# Mutations in a minibinder against a DUF4160 protein

The target was a DUF4160 domain-containing protein from Hyphomicrobiales.

Target sequence: MPTVLRWGPYRAFFYSNESGEPAHVHVRAGNSEAKFWLHDLSIAVNAGFSAHEIDAILRHLRSHRELLEGKWHEHFGN

Starting binder sequence: SRLRRELERVLRRIARVARRKGKRASFSSIRGPNPALVIVINGRNFTFFLSGSNDASYRSHIRIARRLLRRLRAQ

The predicted pose of the binder on its target:
């Protein structure tokens, strides 16, 4: 699982076998995980984060959106 | 679909295992424009949104759900 970003207790990463999906990113901290679609940063899964944490994660992802999309295309070629 | 049924089955199992371990747990399905499958364990929400899902996204959802189940069983 390559880490794409790391900040505070969070890391953003891709699973290697999700190439058939639209571009997205997973964020993990401790026992919590979330998944976001990159094209509009809408949430696909929230597994244990509070609403406040989701808002904070989204603010960080928005400021790195071009990097995240670039890393996705580099990793999966699409 | 088959993969949606598998996801639902895993989520229902998580709720049952959590209850066996003494936690308050429930499973529910949200209909409407933003459909989702939700489990709540001791007030924590685990929400799996279904909009735009294909087989790969269902497999990803199932991976996350199975990881949650493994962690719960290890407690």

All structures and binding outcomes described here were predicted by computation, and none was measured.

## Trial 1: Asn45Leu

Asn45Leu was worth a look, because it left predicted binding about where it was. Binder residue 45, in strand 3, made a backbone-to-backbone hydrogen bond with target Gly48 as either asparagine or leucine. A main-chain bond asks little of the side chain, which probably explained the tolerance. Binder Ser57 also came against target Trp37, but the starting design remained the parent.

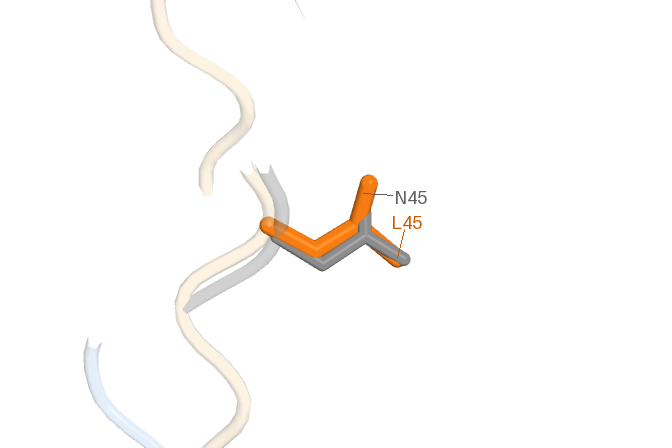
Asn45Leu, with the old side chain gray and the new one orange; target residues, blue in close-ups, are too distant to be drawn here. In every panel, a dashed line is a polar contact in that particular model; the discussion ignores those that don't recur across predictions.

## Trial 2: Ser60Asp and Arg71Ser

Taken together, Ser60Asp and Arg71Ser appeared to favor binding in the prediction. In binder helix 2, Ser60 had hydrogen-bonded to target Glu18 and Lys35. Aspartate formed a salt bridge with target Lys35 and a hydrogen bond to His26, although it lay near the like charge of target Glu21. Further along the helix, Arg71 had rested on target Asn31 and hydrogen-bonded to it, whereas serine only grazed it.

Binder Ser57 also gained a hydrogen bond to target Glu21, while binder Arg63 lost its salt bridge to target Glu18. The new charge pair may have outweighed the losses, but neither mutation was tested alone. Both were carried forward.

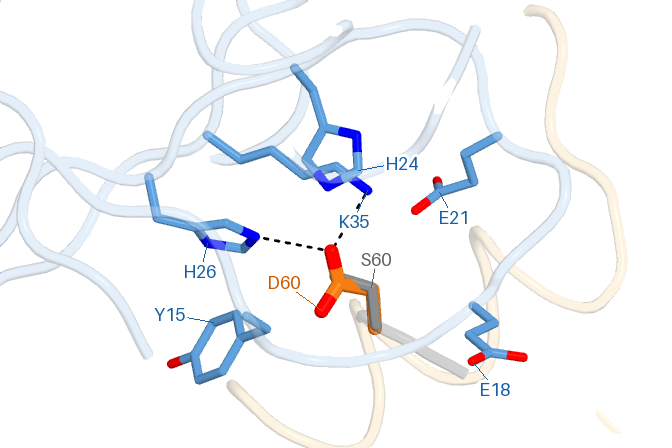
Ser60Asp with target Tyr15, Glu18, Glu21, His24, His26 and Lys35.

## Trial 3: Phe46Val

The Phe46Val variant lost a great deal of predicted affinity. In the parent, this strand 3 ring lay against target Ala47 and Gly48. With valine, the binder could not be placed reliably on the target. Alanine and glycine leave backbone exposed for a broad ring to cover, and valine was probably too short to do so. Phe46 was kept.

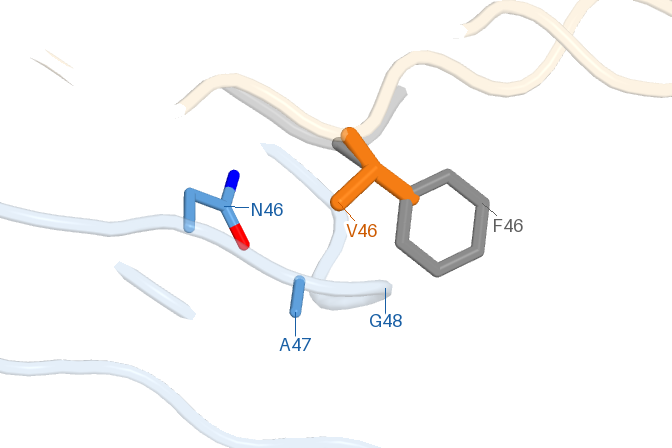
Phe46Val with target Asn46, Ala47 and Gly48.

## Trial 4: Phe48Leu and Asp60Gln

With Phe48Leu and Asp60Gln engineered in, the binder was predicted to be a much looser partner. Binder Phe48, in strand 3, had packed against target Val45, and Asp60 had engaged target His26 and Lys35. The variant gave no trustworthy bound arrangement from which to read new contacts. Losing the ring, the negative charge or both could have been responsible. Neither mutation was retained.

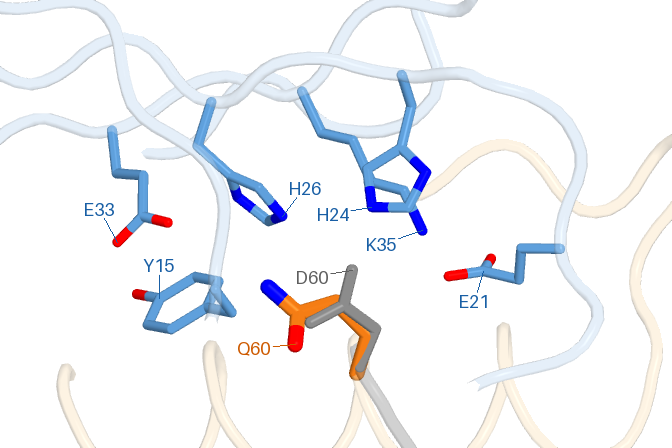
Asp60Gln, with the variant laid onto the parent's pose, near target Tyr15, Glu21, His24, His26, Glu33 and Lys35.

## Trial 5: Arg63Tyr

Arg63Tyr deserved a look, because it severely impaired predicted binding. Both side chains at this helix 2 position leaned on target Tyr15, and the variant even added packing of binder Ser57 against target Trp37 and binder His61 against target Ala44. These contacts did not explain the large drop. The parent stayed as it was.

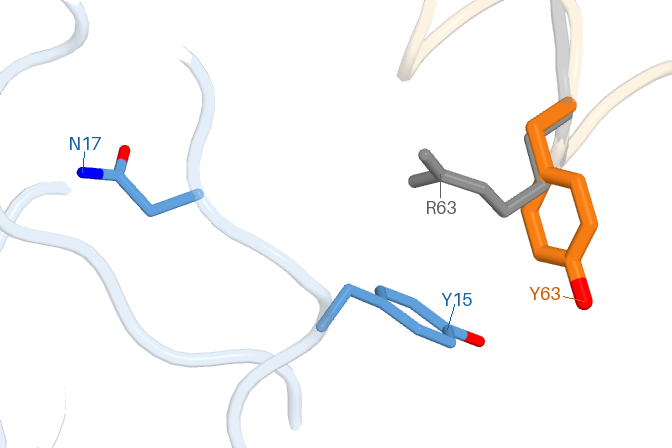
Arg63Tyr with target Tyr15 and Asn17.

## Trial 6: Ser57Asp

Taken on its own, Ser57Asp appeared to disfavor modelled binding strongly. Ser57, in binder helix 2, had hydrogen-bonded to target Glu21. Aspartate reached target Trp37 but replaced that bond with a negative charge beside the glutamate. Repulsion was a likely cause: unlike binder Asp60, this aspartate had no salt bridge to compensate. The mutation was dropped.

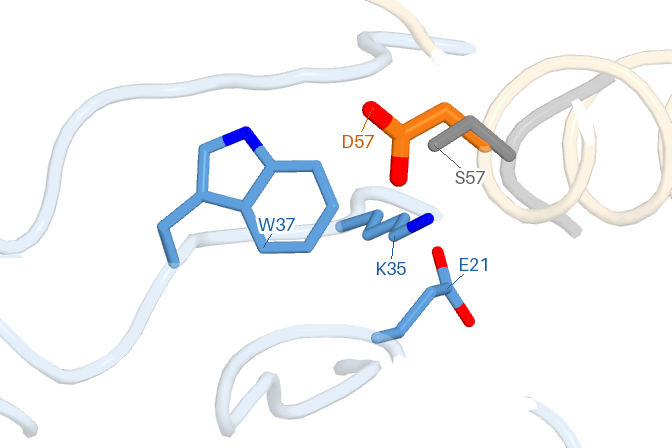
Ser57Asp with target Glu21, Lys35 and Trp37.

## Trial 7: Asp60Lys

The Asp60Lys variant lost much of its computed affinity. The parent's aspartate had bonded with target His26 and Lys35, whereas the lysine variant had no dependable placement. Reversing the charge presumably turned attraction to target Lys35 into repulsion, which nearby target Glu21 did not offset. This single mutation supported the value of an acid here, and Asp60 stayed.

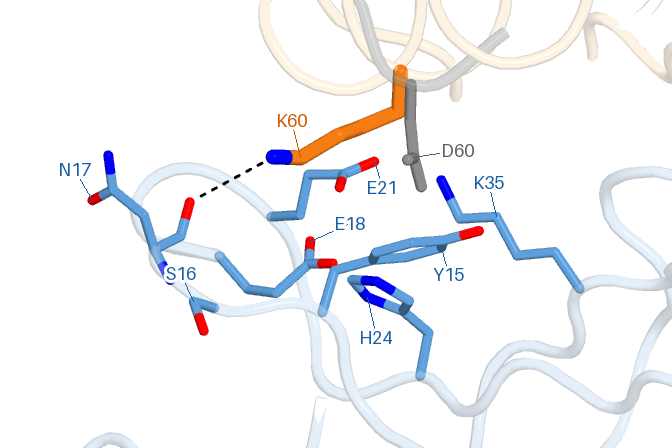
Asp60Lys with target residues including Tyr15, Glu18, Glu21, His24 and Lys35.

## Trial 8: Asn45Leu

When Asn45Leu was built into the parent carrying Asp60 and Ser71, the binder was predicted to be an essentially unchanged partner. In this comparison, both asparagine and leucine only brushed target Asn46 and Gly48. As in trial 1, the side chain seemed to contribute little, whether polar or hydrophobic. Binder Asn45 was retained.

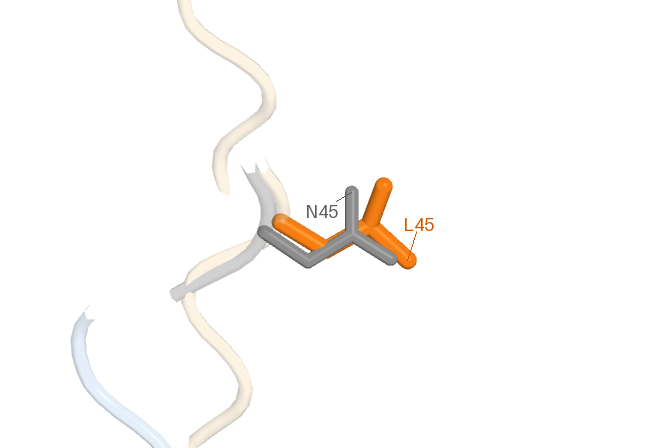
Asn45Leu, with no target residue near enough to be drawn.

## Trial 9: Arg67Pro

Arg67Pro merited a look, because it impaired predicted binding. Arg67, in binder helix 2, had formed a salt bridge with target Glu33 and lain against target Arg28 despite their shared charge. Proline made no lasting contact with the target. The lost interactions probably mattered, and proline, which lacks a backbone amide hydrogen, may also have disturbed the helix. The parent was unchanged.

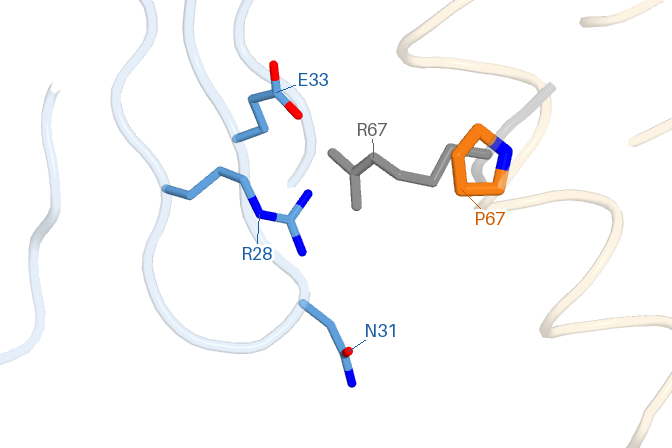
Arg67Pro with target Arg28, Asn31 and Glu33.

## Trial 10: Leu68Val

By itself, Leu68Val appeared to favor predicted binding strongly. Leu68, in binder helix 2, had no persistent target contact, and valine made only glancing contact with target Ala47. So small a change in contacts did not account for so large a gain. The shorter side chain might have let the helix settle better beside the binder's own strands, but that was conjecture. This variant became the parent.

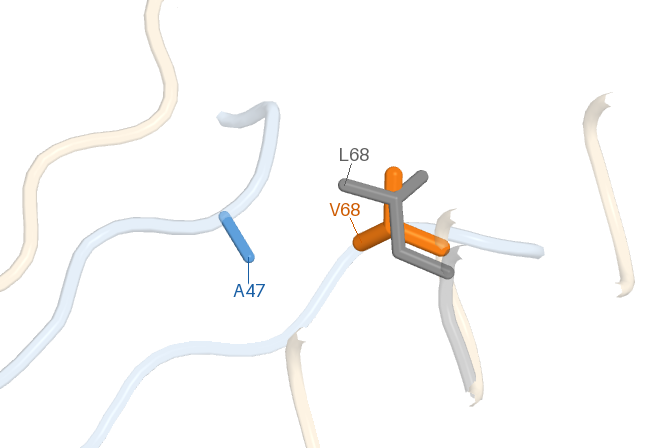
Leu68Val with target Ala47.

## Trial 11: Ser53Leu

The Ser53Leu variant gained predicted affinity. Serine, in the binder loop before helix 2, had made no consistent contact, while leucine just reached target Trp37. Binder His61 gained packing against target Ala44. Meanwhile, binder Arg44 lost its hydrogen bond to the backbone of target Gly48, and binder Ala56 no longer rested on target Glu21. A hydrophobic side chain near the tryptophan may have helped, although the contact was light. Leu53 was carried forward.

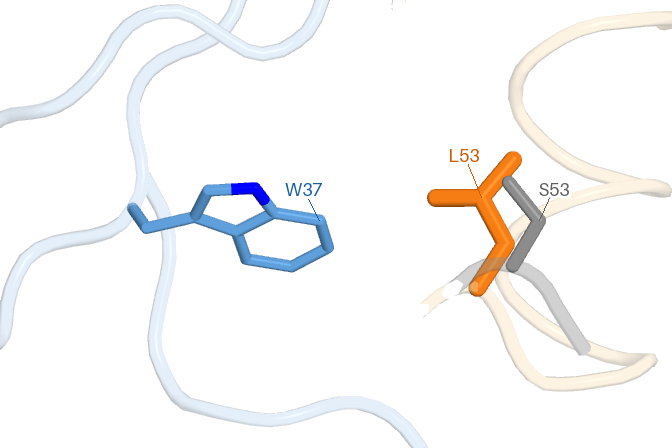
Ser53Leu with target Trp37.

## Trial 12: Phe46Trp

With Phe46Trp introduced, the binder was modelled as a looser partner. Tryptophan covered target Ala47 and Gly48 as phenylalanine had, and binder Arg44 now lay against Gly48 and regained its bond to that backbone. However, the main-chain hydrogen bond between binder Asn45 and target Gly48 disappeared. The larger ring may have strained the pairing of the two backbones. Phe46 stayed.

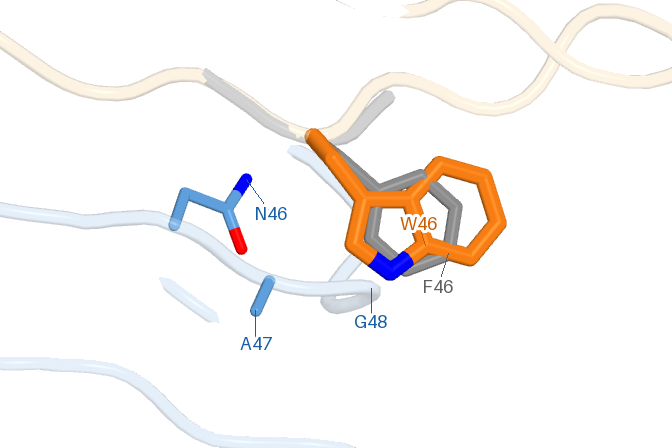
Phe46Trp with target Asn46, Ala47 and Gly48.

## Trial 13: Ser57Lys

Ser57Lys was worth noting, because it greatly weakened predicted binding. Lysine lay against target Pro22 and Trp37, giving up serine's hydrogen bond to target Glu21 without forming a salt bridge. Binder Asn54 lost its hydrogen bond to the backbone of target Gly20, and binder Ile64 lost its packing against target Glu33. Together with Ser57Asp, this suggested that the site accommodated an unpaired charge of either sign poorly. The mutation was set aside.

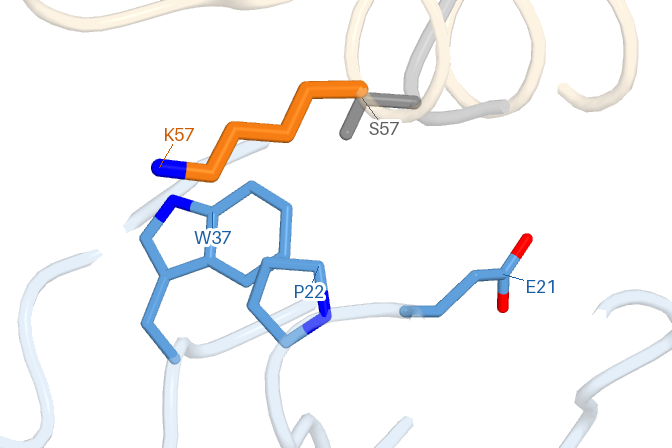
Ser57Lys with target Glu21, Pro22 and Trp37.

## Trial 14: Phe48Tyr and Arg63Ala

As a pair, Phe48Tyr and Arg63Ala appeared neutral for predicted binding. Tyrosine preserved the ring's contact with target Val45. Binder Arg63 had only skimmed target Tyr15 in this parent, so alanine, which made no stable contact, gave up little. Binder Ile64 gained packing against target Lys35, while binder Arg67 lost it against target Arg28. Both mutations may have been tolerated, though opposing effects could have cancelled. Neither was kept.

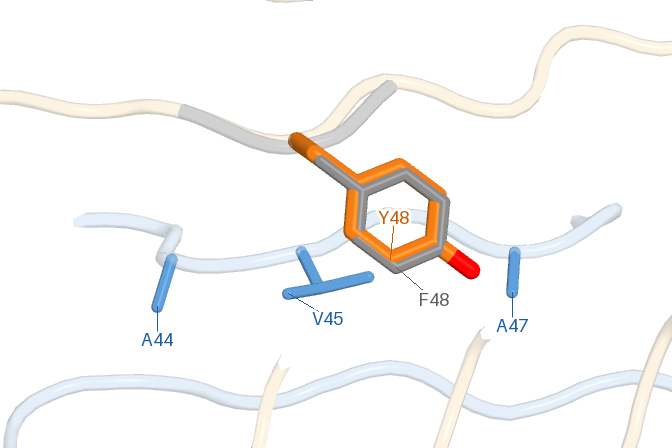
Phe48Tyr with target Ala44, Val45 and Ala47.

## Trial 15: His61Tyr and Arg67Leu

The variant with His61Tyr and Arg67Leu lost predicted affinity. In binder helix 2, Tyr61 kept histidine's packing against target Ala44 and Val45 and added a hydrogen bond to the Ala44 backbone. Leu67 gave up the salt bridge to target Glu33 and only grazed target Tyr15, Arg28 and Glu33. Binder Arg44 and Ala56 recovered the contacts lost in trial 11. The missing salt bridge was a plausible cause, consistent with Arg67Pro, but the two mutations were not separated. The parent stood.

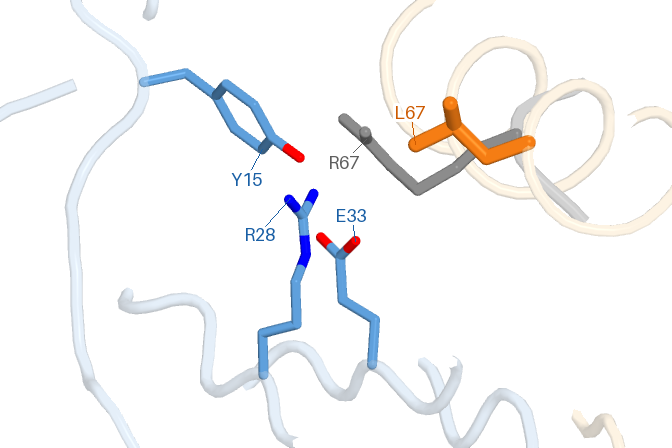
Arg67Leu with target Tyr15, Arg28 and Glu33.

## Trial 16: Phe46Tyr

With Phe46Tyr engineered in, the binder was predicted to be about as tight a partner as before. Tyrosine lay over target Ala47 and Gly48 like phenylalanine, and binder Arg44 added packing against Gly48. Set beside valine and tryptophan, this suggested that a single six-membered ring suited the surface, with the hydroxyl making little difference. The parent kept Phe46.

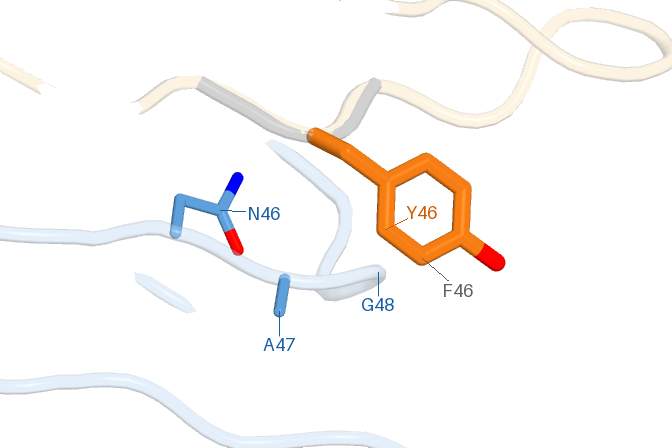
Phe46Tyr with target Asn46, Ala47 and Gly48.

## Trial 17: Ser57Tyr

Ser57Tyr was worth a look, because it hardly moved predicted binding. Tyrosine exchanged serine's hydrogen bond to target Glu21 for packing against target Glu21, Pro22 and Trp37. Binder Asp60 gained packing against target His26 and Lys35, while binder Asn54 lost its bond to the backbone of target Gly20. The uncharged ring may have repaid the lost bonds by covering more surface, so bulk alone was unlikely to explain the lysine result. Ser57 was retained.

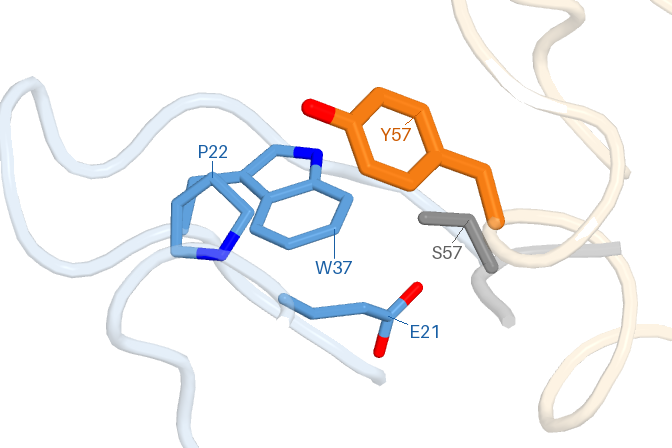
Ser57Tyr with target Glu21, Pro22 and Trp37.

## Trial 18: Lys23Arg

Taken alone, Lys23Arg appeared binding-neutral in the prediction. Neither side chain at this binder loop position held a contact with the target, and the exchange preserved the positive charge, so it probably changed little that the target could sense. It was not carried forward.

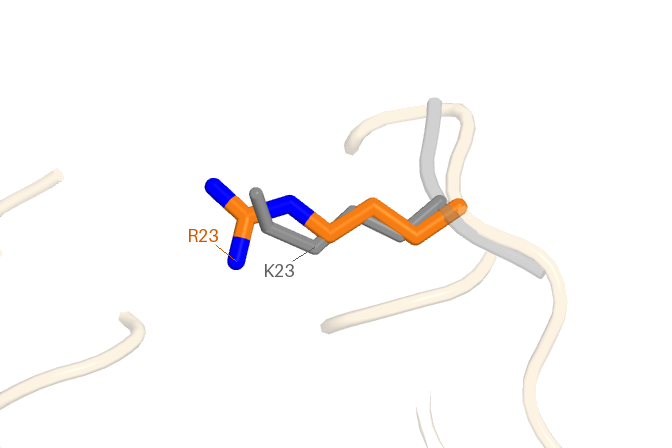
Lys23Arg, with no target residue close enough to be shown.

## The best design

The best design came from trial 11 and carried Ser53Leu, Ser60Asp, Leu68Val and Arg71Ser. Its predicted binding was far better than that of the starting design, and its interface was modelled with confidence.

Final binder sequence: SRLRRELERVLRRIARVARRKGKRASFSSIRGPNPALVIVINGRNFTFFLSGLNDASYRDHIRIARRVLRSLRAQ

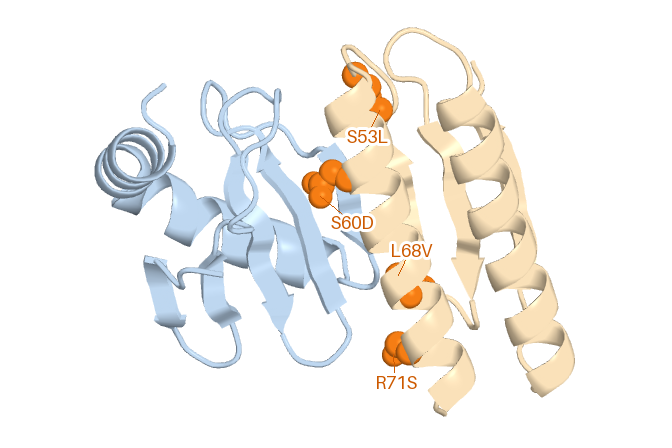
The whole final complex, with the target pale blue, the binder pale orange and the side chains that differ from the start as orange spheres.

## What this target wants from a binder

The predictions favored a binder strand paired with the target's backbone, with binder residues 45, 47 and 49 bonded to target Gly48, Asn46 and Ala44, respectively. Aromatic side chains accompanied that pairing: binder Phe46 covered target Ala47 and Gly48, Phe48 met target Val45, and Phe49 met target Ile43 and Ala44. Binder position 46 did best with phenylalanine or tyrosine, while position 45 accepted asparagine or leucine.

Along binder helix 2, the predictions favored complementary charges, with Asp60 facing target Lys35 and His26, and Arg67 facing target Glu33. Between them, binder His61 and Ile64 rested on target Val45. Binder position 57 suited an uncharged serine or tyrosine. Valine at 68 and leucine at 53 were also favored, despite their faint contacts.

In the binder, the predictions argued against valine or tryptophan at 46, aspartate or lysine at 57, lysine at 60, tyrosine at 63 and proline at 67. Phe48Leu with Asp60Gln, and His61Tyr with Arg67Leu, were disfavored as pairs, and each pair removed a side chain that had formed a salt bridge with the target.